# Minibinder design against a Corynebacterium XRE family transcriptional regulator

Target sequence: MTVNEKRGGDSVSYAVKVKREQMNELRRLTRKNETEMAKTIGVSRGTYRRAMEGENVSAAFIAGASLGFQVPFDSLFYTVETATKQAA

Starting binder sequence: MSSAEELYEDFVKKQKNNMKKFLKEIKNYGGVDEKDLKKAIKKKNKRLAKDLFEELVKEGEVSSEEAEELIEKAFEELEKMD

The two are predicted to dock like this:
């Protein structure tokens, strides 16, 4: 999921990514494999793997994980600033 | 005092608290679209309610008829969380 936010004279875009180490620890604590993790979150196994590899995650992924595992947002996710203005 | 009613009340209370905390926390992050998240949260909460009561039917803890009533009740209550 990417959200645009204005700061000063430039547009700043954000993306949400998974904290890989924390997600792996949650998987170990719940004794789940990747397919079971994806099912609890409500996404495909492929979507789960891409998220673990650093791909931006959707609102559905975020809500699915936070509510499915009953954990705070910042326990599994972080935001990053991305460039939305190209050199023009 | 129905054990199913207690489970329903506990589930709804827990999910209301989780949603409230999640939405409050999310406002602190500029990279998250609150409108999209609210929609995703409602959808996930409804799935969780359905999963809970269907499992209770499978385990013999509630009848299918009672589960359908509590699922519908949960959907209505959790949708009011806007």
């Amino acid at each position: 999921m990417t959200v645009n936010e204005k700061r000063g004279g430039d547009s700043v875009s954000y993306a949400v990514k998974v904290k890989r180490e924390q997600m792996n620890e949650l998987r170990r604590l719940t004794r789940k494999n990747e397919t079971e993790m994806a099912k609890t979150i409500g996404v495909s196994r492929g979507t789960y793997r891409r998220a673990m590899e650093g791909e931006n995650v959707s609102a559905a992924f975020i809500a699915g994980a936070s509510l499915g595992f009953q954990v705070p947002f910042d326990s599994l996710f972080y935001t990053v600033e991305t460039a939305t203005k190209q050199a023009a | 005092m129905s054990s199913a009613e207690e489970l329903y009340e506990d589930f709804v209370k827990k999910q209301k608290n989780n949603m409230k905390k999640f939405l409050k926390e999310i406002k602190n992050y500029g990279g998250v679209d609150e409108k999209d998240l609210k929609k995703a949260i409602k959808k996930k909460n409804k799935r969780l309610a359905k999963d809970l009561f269907e499992e209770l039917v499978k385990e013999g803890e509630v009848s299918s008829e009672e589960a359908e009533e509590l699922i519908e009740k949960a959907f209505e209550e959790l949708e009011k969380m806007d």

All structures here were computed rather than measured, so every effect on binding is a prediction.

## 1. G30F and D36Y

With G30F and D36Y together, predicted affinity was far lower than for the starting design. G30, in a binder loop, had grazed the target's Y14, while D36, in the second helix, had brushed the target's M1 and A59. The candidate had no reliable bound position. The aromatic rings may have crowded the interface, or the loop may have needed glycine's flexibility, but neither mutation could be blamed alone. Both were dropped.

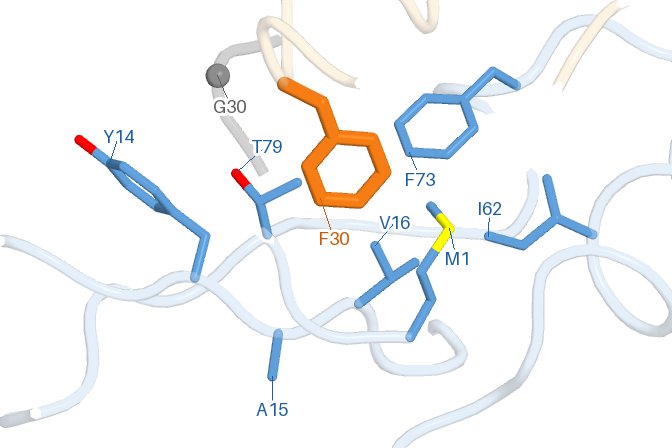
G30F, with the candidate laid onto the earlier design's pose, shows the old residue in gray, the new one in orange and the target's M1, Y14, V16 and F73 among the residues in blue. Only one of the repeated predictions is pictured each time, with dashes for its possible hydrogen bonds; the text follows the consensus of the predictions, so the two can differ.

## 2. L37V

L37V came out far behind in the prediction. From the binder's second helix, leucine had rested against the target's M1, A59 and I62, whereas the valine candidate could not be placed on the target with confidence. Valine is shorter and its branched β-carbon suits helices less well, so it may have lost reach or unsettled the helix. L37 stayed.

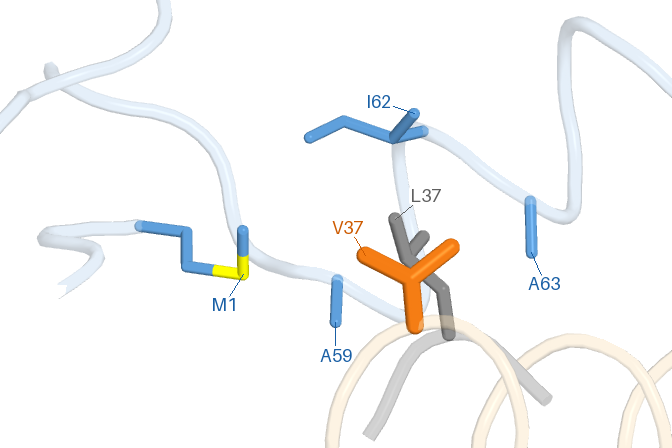
L37V is shown with the target's M1, A59, I62 and A63.

## 3. M1S

Changing the binder's first residue, M1S, left predicted affinity about the same. Neither methionine nor serine made lasting contact with the target, consistent with a terminus outside the interface. Elsewhere, binder K14 lost its hydrogen bond to the target's Q70 and binder F22 lost contact with the target's A63, at no evident cost. The starting sequence remained the working design.

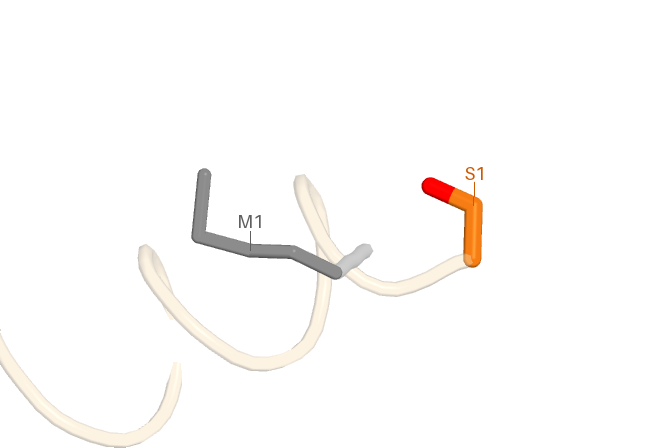
M1S is shown with the old binder laid onto the new pose and no target residue close enough to draw.

## 4. G30I and K44I

The modelled interaction became much weaker with G30I and K44I. In the binder's loop, I30 reached the target's V16. In the second helix, I44 kept lysine's contacts with the target's G64 and L67, but its hydrocarbon side chain could not reproduce the hydrogen bond to the backbone of target T40.

Binder R47 gained a hydrogen bond to the backbone of target K39, while binder F22 and L37 lost contact with the target's F73 and I62, respectively. The lost contacts, a strained loop or both could have been responsible. Neither mutation was kept.

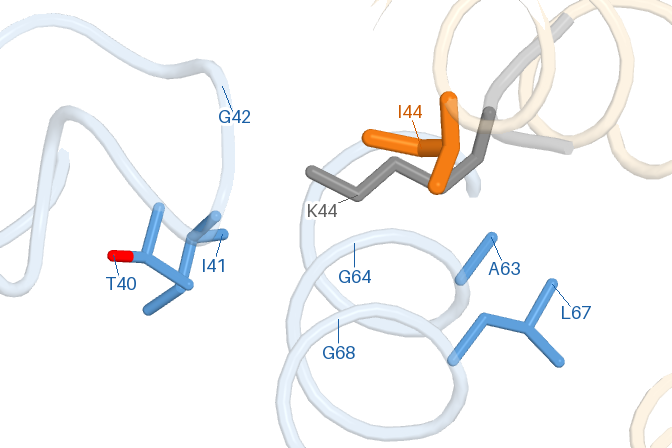
K44I is shown with target residues including T40, G64 and L67.

## 5. F22L

F22L came out ahead in the prediction. In the binder's first helix, phenylalanine had lain across the target's I62, A63, S66 and F73, and leucine retained only S66 and F73. Binder V32 gained contact with the target's A59, while binder K14 lost its hydrogen bond to target Q70 and binder L37 eased away from target I62.

The contacts did not readily explain the gain, though a smaller hydrophobic side chain may have let the surfaces settle together more comfortably. F22L entered the working design.

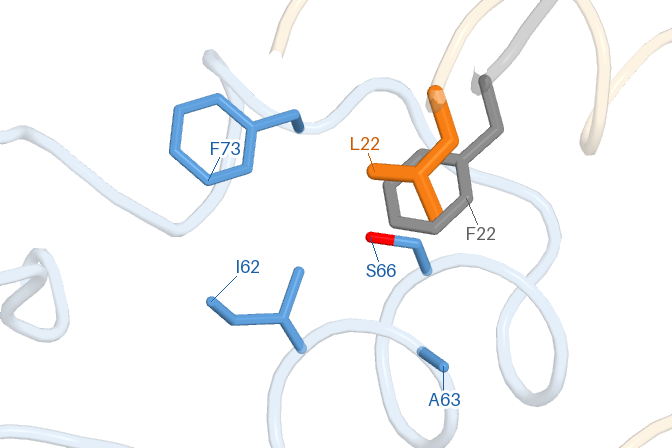
F22L is shown with the target's I62, A63, S66 and F73.

## 6. K14E

The charge reversal K14E made no appreciable difference to predicted affinity. Lysine, in the binder's first helix, now only skimmed the target's Q70, and glutamate had no persistent partner. Binder V32 also lost contact with the target's A59. The result suggested that the charge at position 14 mattered little, and the mutation was not kept.

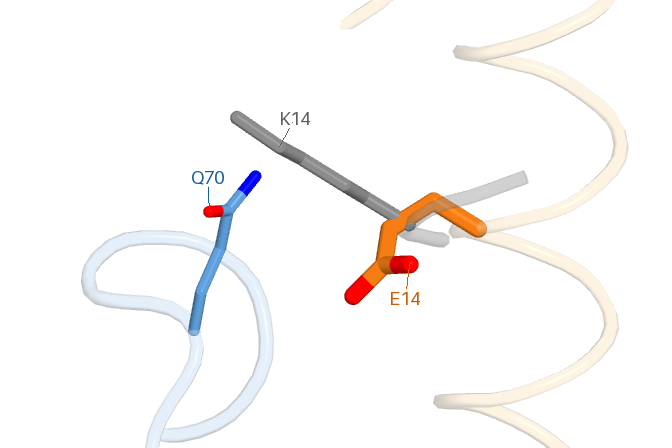
K14E is shown beside the target's Q70.

## 7. L37M

L37M finished level with the working design in the prediction. Leucine had been only lightly touching the target's A59, I62 and A63. The longer, more flexible methionine sat against them more fully, and binder K44 also reached the target's A63. Compared with valine, this suggested that the site needed a hydrophobic side chain of sufficient length, although extra contact brought no benefit. Leucine was retained.

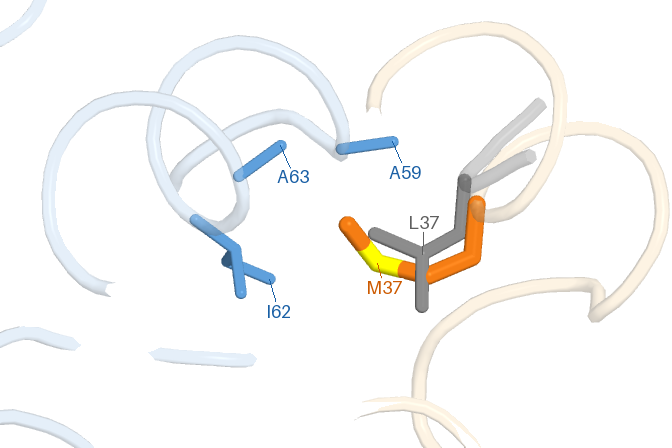
L37M is shown with the target's A59, I62 and A63.

## 8. E25Q and Y29R

Predicted affinity rose with E25Q and Y29R. E25, in the binder's first helix, had placed a negative charge near the target's acidic D74. Glutamine removed that charge while preserving contact with the target's P72 and F73 and the hydrogen bond to the F73 backbone. In the following binder loop, R29 lay against F73 as tyrosine had, and added a salt bridge to D74.

Relieving repulsion and supplying an opposite charge both plausibly suited D74, but their contributions were not separated. Both mutations joined the working design.

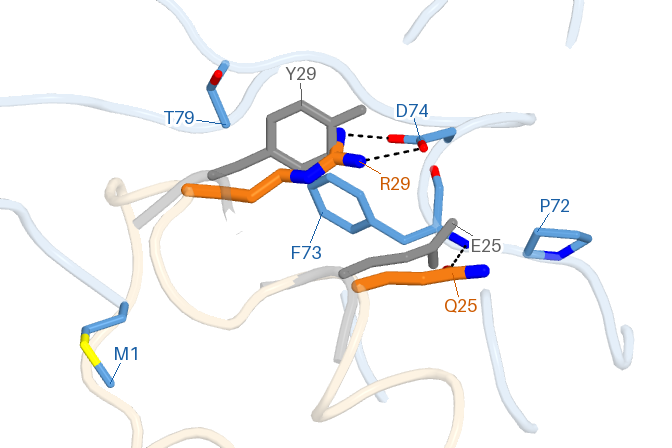
E25Q and Y29R are shown with the target's M1, P72, F73, D74 and T79.

## 9. Q25H and G31P

The pair Q25H and G31P weakened the modelled interaction. H25 still touched the target's F73 and formed a hydrogen bond to its D74, but gave up glutamine's contact with P72 and bond to the F73 backbone. In the binder's loop, G31 had only grazed the target, whereas P31 pressed against its Y14, V16 and T79. Binder V32 lost contact with the target's I62.

Either the exchanged hydrogen bond or a stiffer loop could have outweighed the new contacts. Both mutations were discarded.

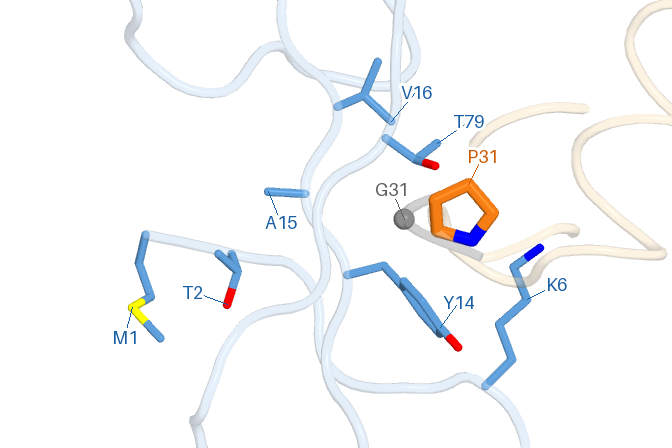
G31P is shown with target residues including Y14, A15, V16 and T79.

## 10. N18D

N18D strengthened the modelled interaction. Asparagine, in the binder's first helix, had brushed the target's L67 and Q70, and aspartate kept only the faint contact with L67. No new hydrogen bond or salt bridge to the target appeared, so the contacts left the improvement unexplained. An effect of the negative charge within the lysine-rich binder was one possibility. N18D was carried forward.

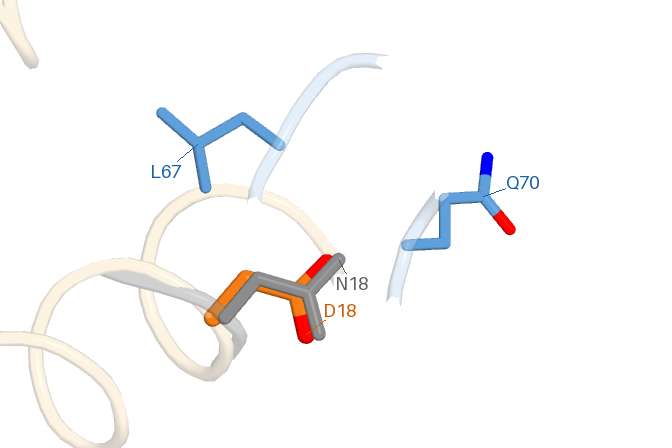
N18D is shown with the target's L67 and Q70.

## 11. N28D and G30P

With N28D and G30P, both in the binder's loop, predicted affinity was essentially unchanged. Position 28 had no stable target contact before or after. P30 settled against the target's Y14, replacing glycine's glancing contacts with Y14, V16 and T79.

Nearby contacts were reshuffled. Binder V32 exchanged the target's A59 and I62 for F73, binder L22 lost F73, and binder L37 gained the target's I62 and A63. Position 30 therefore did not strictly require glycine, at least alongside D28. The working design stayed as it was.

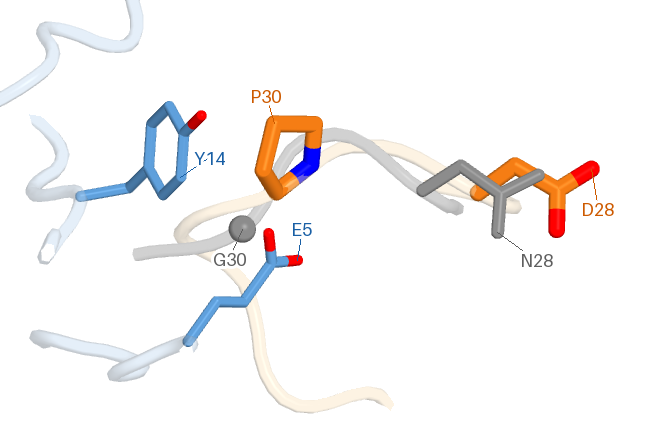
G30P and N28D are shown with the target's E5 and Y14.

## 12. A40Q and I41Y

Introducing A40Q and I41Y into the binder's second helix lowered predicted affinity. Q40 extended alanine's contact with the target's A59 to A60, and Y41 extended isoleucine's contact with the target's L67 to A63. Other contacts appeared too, including a hydrogen bond from binder K14 to target Q70.

However, binder K44 lost both its hydrogen bond to the target's T40 backbone and its contact with L67. The larger side chains may have displaced this part of the helix. Neither was adopted.

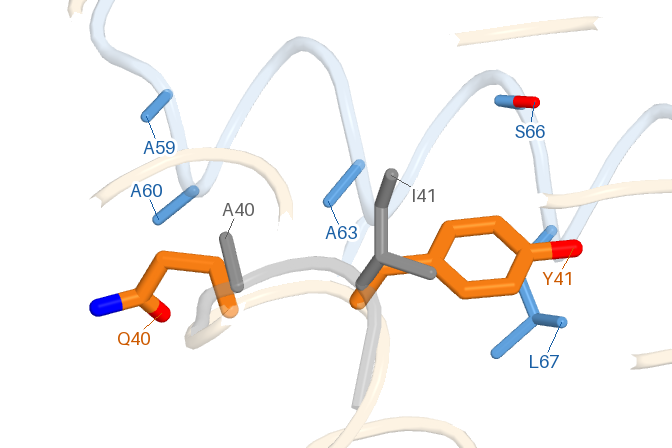
A40Q and I41Y are shown with the target's A59, A60, A63, S66 and L67.

## 13. L37F

L37F came out neither ahead nor behind in the prediction. Leucine had been resting on the target's A59, and the aromatic ring also covered I62 and A63. Binder L22 traded the target's F73 for L67, while binder V32 lost the target's A59 and I62. The ring seemed to redistribute hydrophobic contact without improving the fit. As with methionine, extra size was tolerated, and L37 remained.

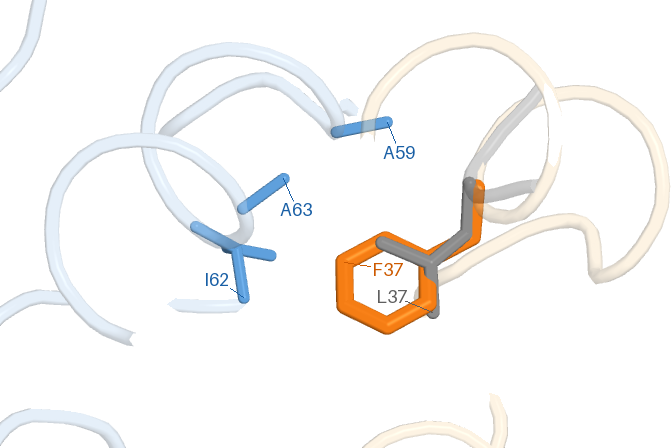
L37F is shown with the target's A59, I62 and A63.

## 14. Q25H and A40V

Combining Q25H with A40V put the candidate behind the working design in the prediction. H25 again bonded to the target's D74 at the expense of the P72 contact and the hydrogen bond to the F73 backbone. V40 spread from the target's A59 onto A60 and A63, and binder R29 lost contact with target F73.

Both candidates carrying H25 had now fallen behind, as had both that enlarged A40. This cast suspicion on each position without isolating either, and the pair was dropped.

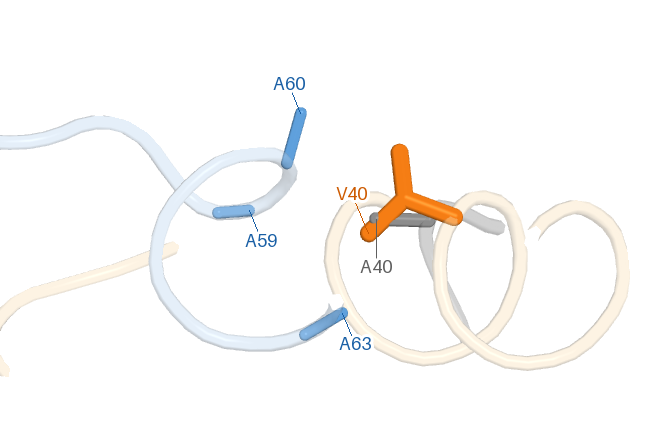
A40V is shown with the target's A59, A60 and A63.

## 15. V32A

The modelled interaction was weaker with V32A. Valine had reached from the binder's loop to the target's A59 and I62, while alanine made no sustained contact. As a single mutation with no other contact changes, this gave fairly direct evidence that the loop benefited from a hydrophobic side chain large enough to meet the target. V32 was retained.

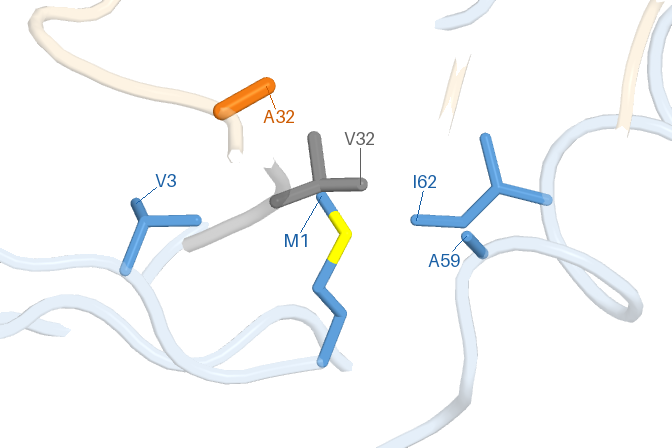
V32A is shown with the target's M1, V3, A59 and I62.

## 16. L22V and Q25F

Predicted affinity fell sharply with L22V and Q25F, both in the binder's first helix. Leucine had nestled against the target's S66 and F73, but the shorter valine only skimmed I62 and S66. F25 lay against the target's F73 and D74, losing P72 and the backbone hydrogen bond. Binder R29 also lost F73, although binder L37 gained the target's I62.

The pair probably disrupted the fit around F73 while setting a nonpolar ring beside the charged D74. Both mutations were rejected.

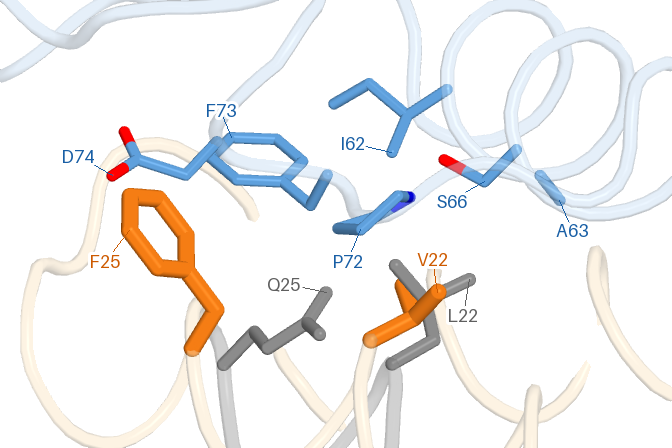
Q25F and L22V are shown with the target's I62, A63, S66, P72, F73 and D74.

## 17. L22F and Q25L

L22F with Q25L made the modelled interaction much weaker. The restored phenylalanine again covered the target's I62, A63, S66 and F73. L25, whose side chain cannot form hydrogen bonds, held none of glutamine's contacts, and binder V32 lost the target's I62.

Phenylalanine had already trailed leucine at position 22, so the drop could not be assigned to Q25L alone. Still, every candidate that replaced Q25 had lost the bond to the target's F73 backbone and fallen behind. L22 and Q25 stayed.

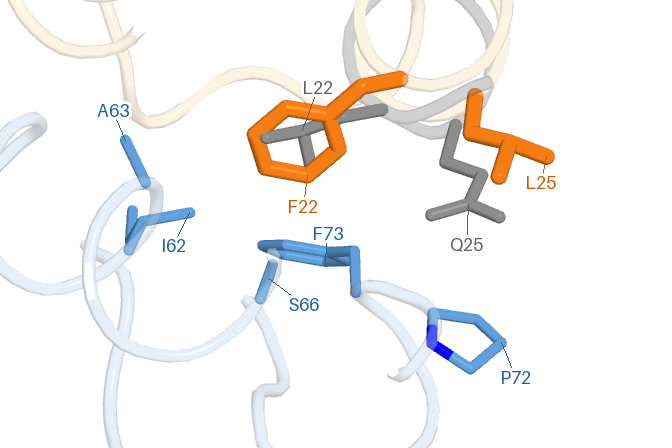
L22F and Q25L are shown with the target's I62, A63, S66, P72 and F73.

## 18. D36L

D36L left the modelled interaction about as strong as before. Aspartate and leucine alike only brushed the target's A59 from the binder's second helix. The position seemed too peripheral for a hydrophobic side chain to bury useful surface, and the mutation was not kept.

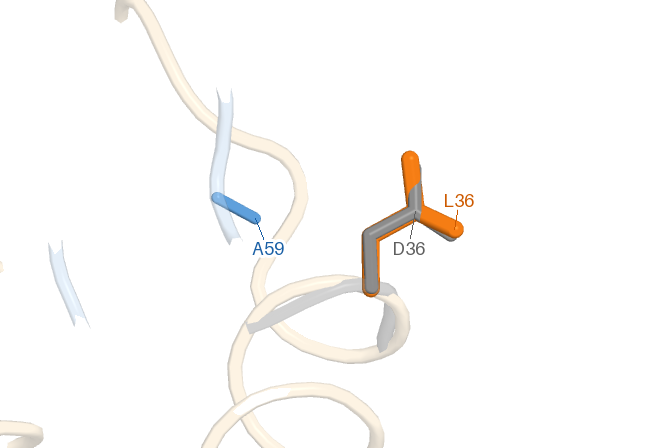
D36L is shown beside the target's A59.

## Final design

The best design carried N18D, F22L, E25Q and Y29R. Its predicted affinity was far higher than that of the starting binder, and its interface was modelled with confidence.

Final binder sequence: MSSAEELYEDFVKKQKNDMKKLLKQIKNRGGVDEKDLKKAIKKKNKRLAKDLFEELVKEGEVSSEEAEELIEKAFEELEKMD

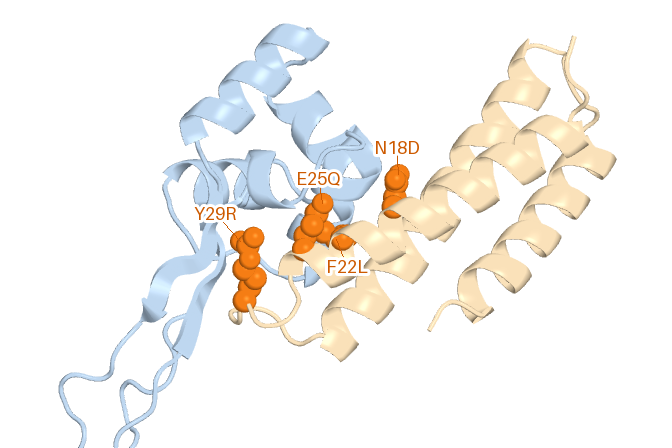
The whole final complex is shown with the target in pale blue, the binder in pale orange and the side chains that differ from the start as orange spheres.

## What the predictions favored

Around the target's F73, the predictions favored hydrophobic contact from binder L22 and I26, with leucine preferred to phenylalanine at 22. They also favored the pairing of a neutral Q25, hydrogen bonded to the F73 backbone, with a positive R29 forming a salt bridge to target D74. Binder D18 helped for reasons the contacts did not reveal.

The target's A59 and I62 were best met by a hydrophobic residue larger than alanine at binder position 32. Position 37 accepted leucine, methionine or phenylalanine. Further along, binder A40 met target A59, and binder I41, K44 and L48 covered target L67, with K44 also bonding to the target's T40 backbone. Mutations at binder positions 1 and 14, and leucine at 36, made little difference.

The clearest changes to avoid were L37V and V32A. Replacing Q25 or K44, shortening L22, enlarging A40 or I41, and putting phenylalanine or isoleucine at 30, proline at 31 or tyrosine at 36 were also disfavored, though only in paired mutations. Overall, the predictions favored well-fitted hydrophobic side chains and matched polar partners over simply adding contact.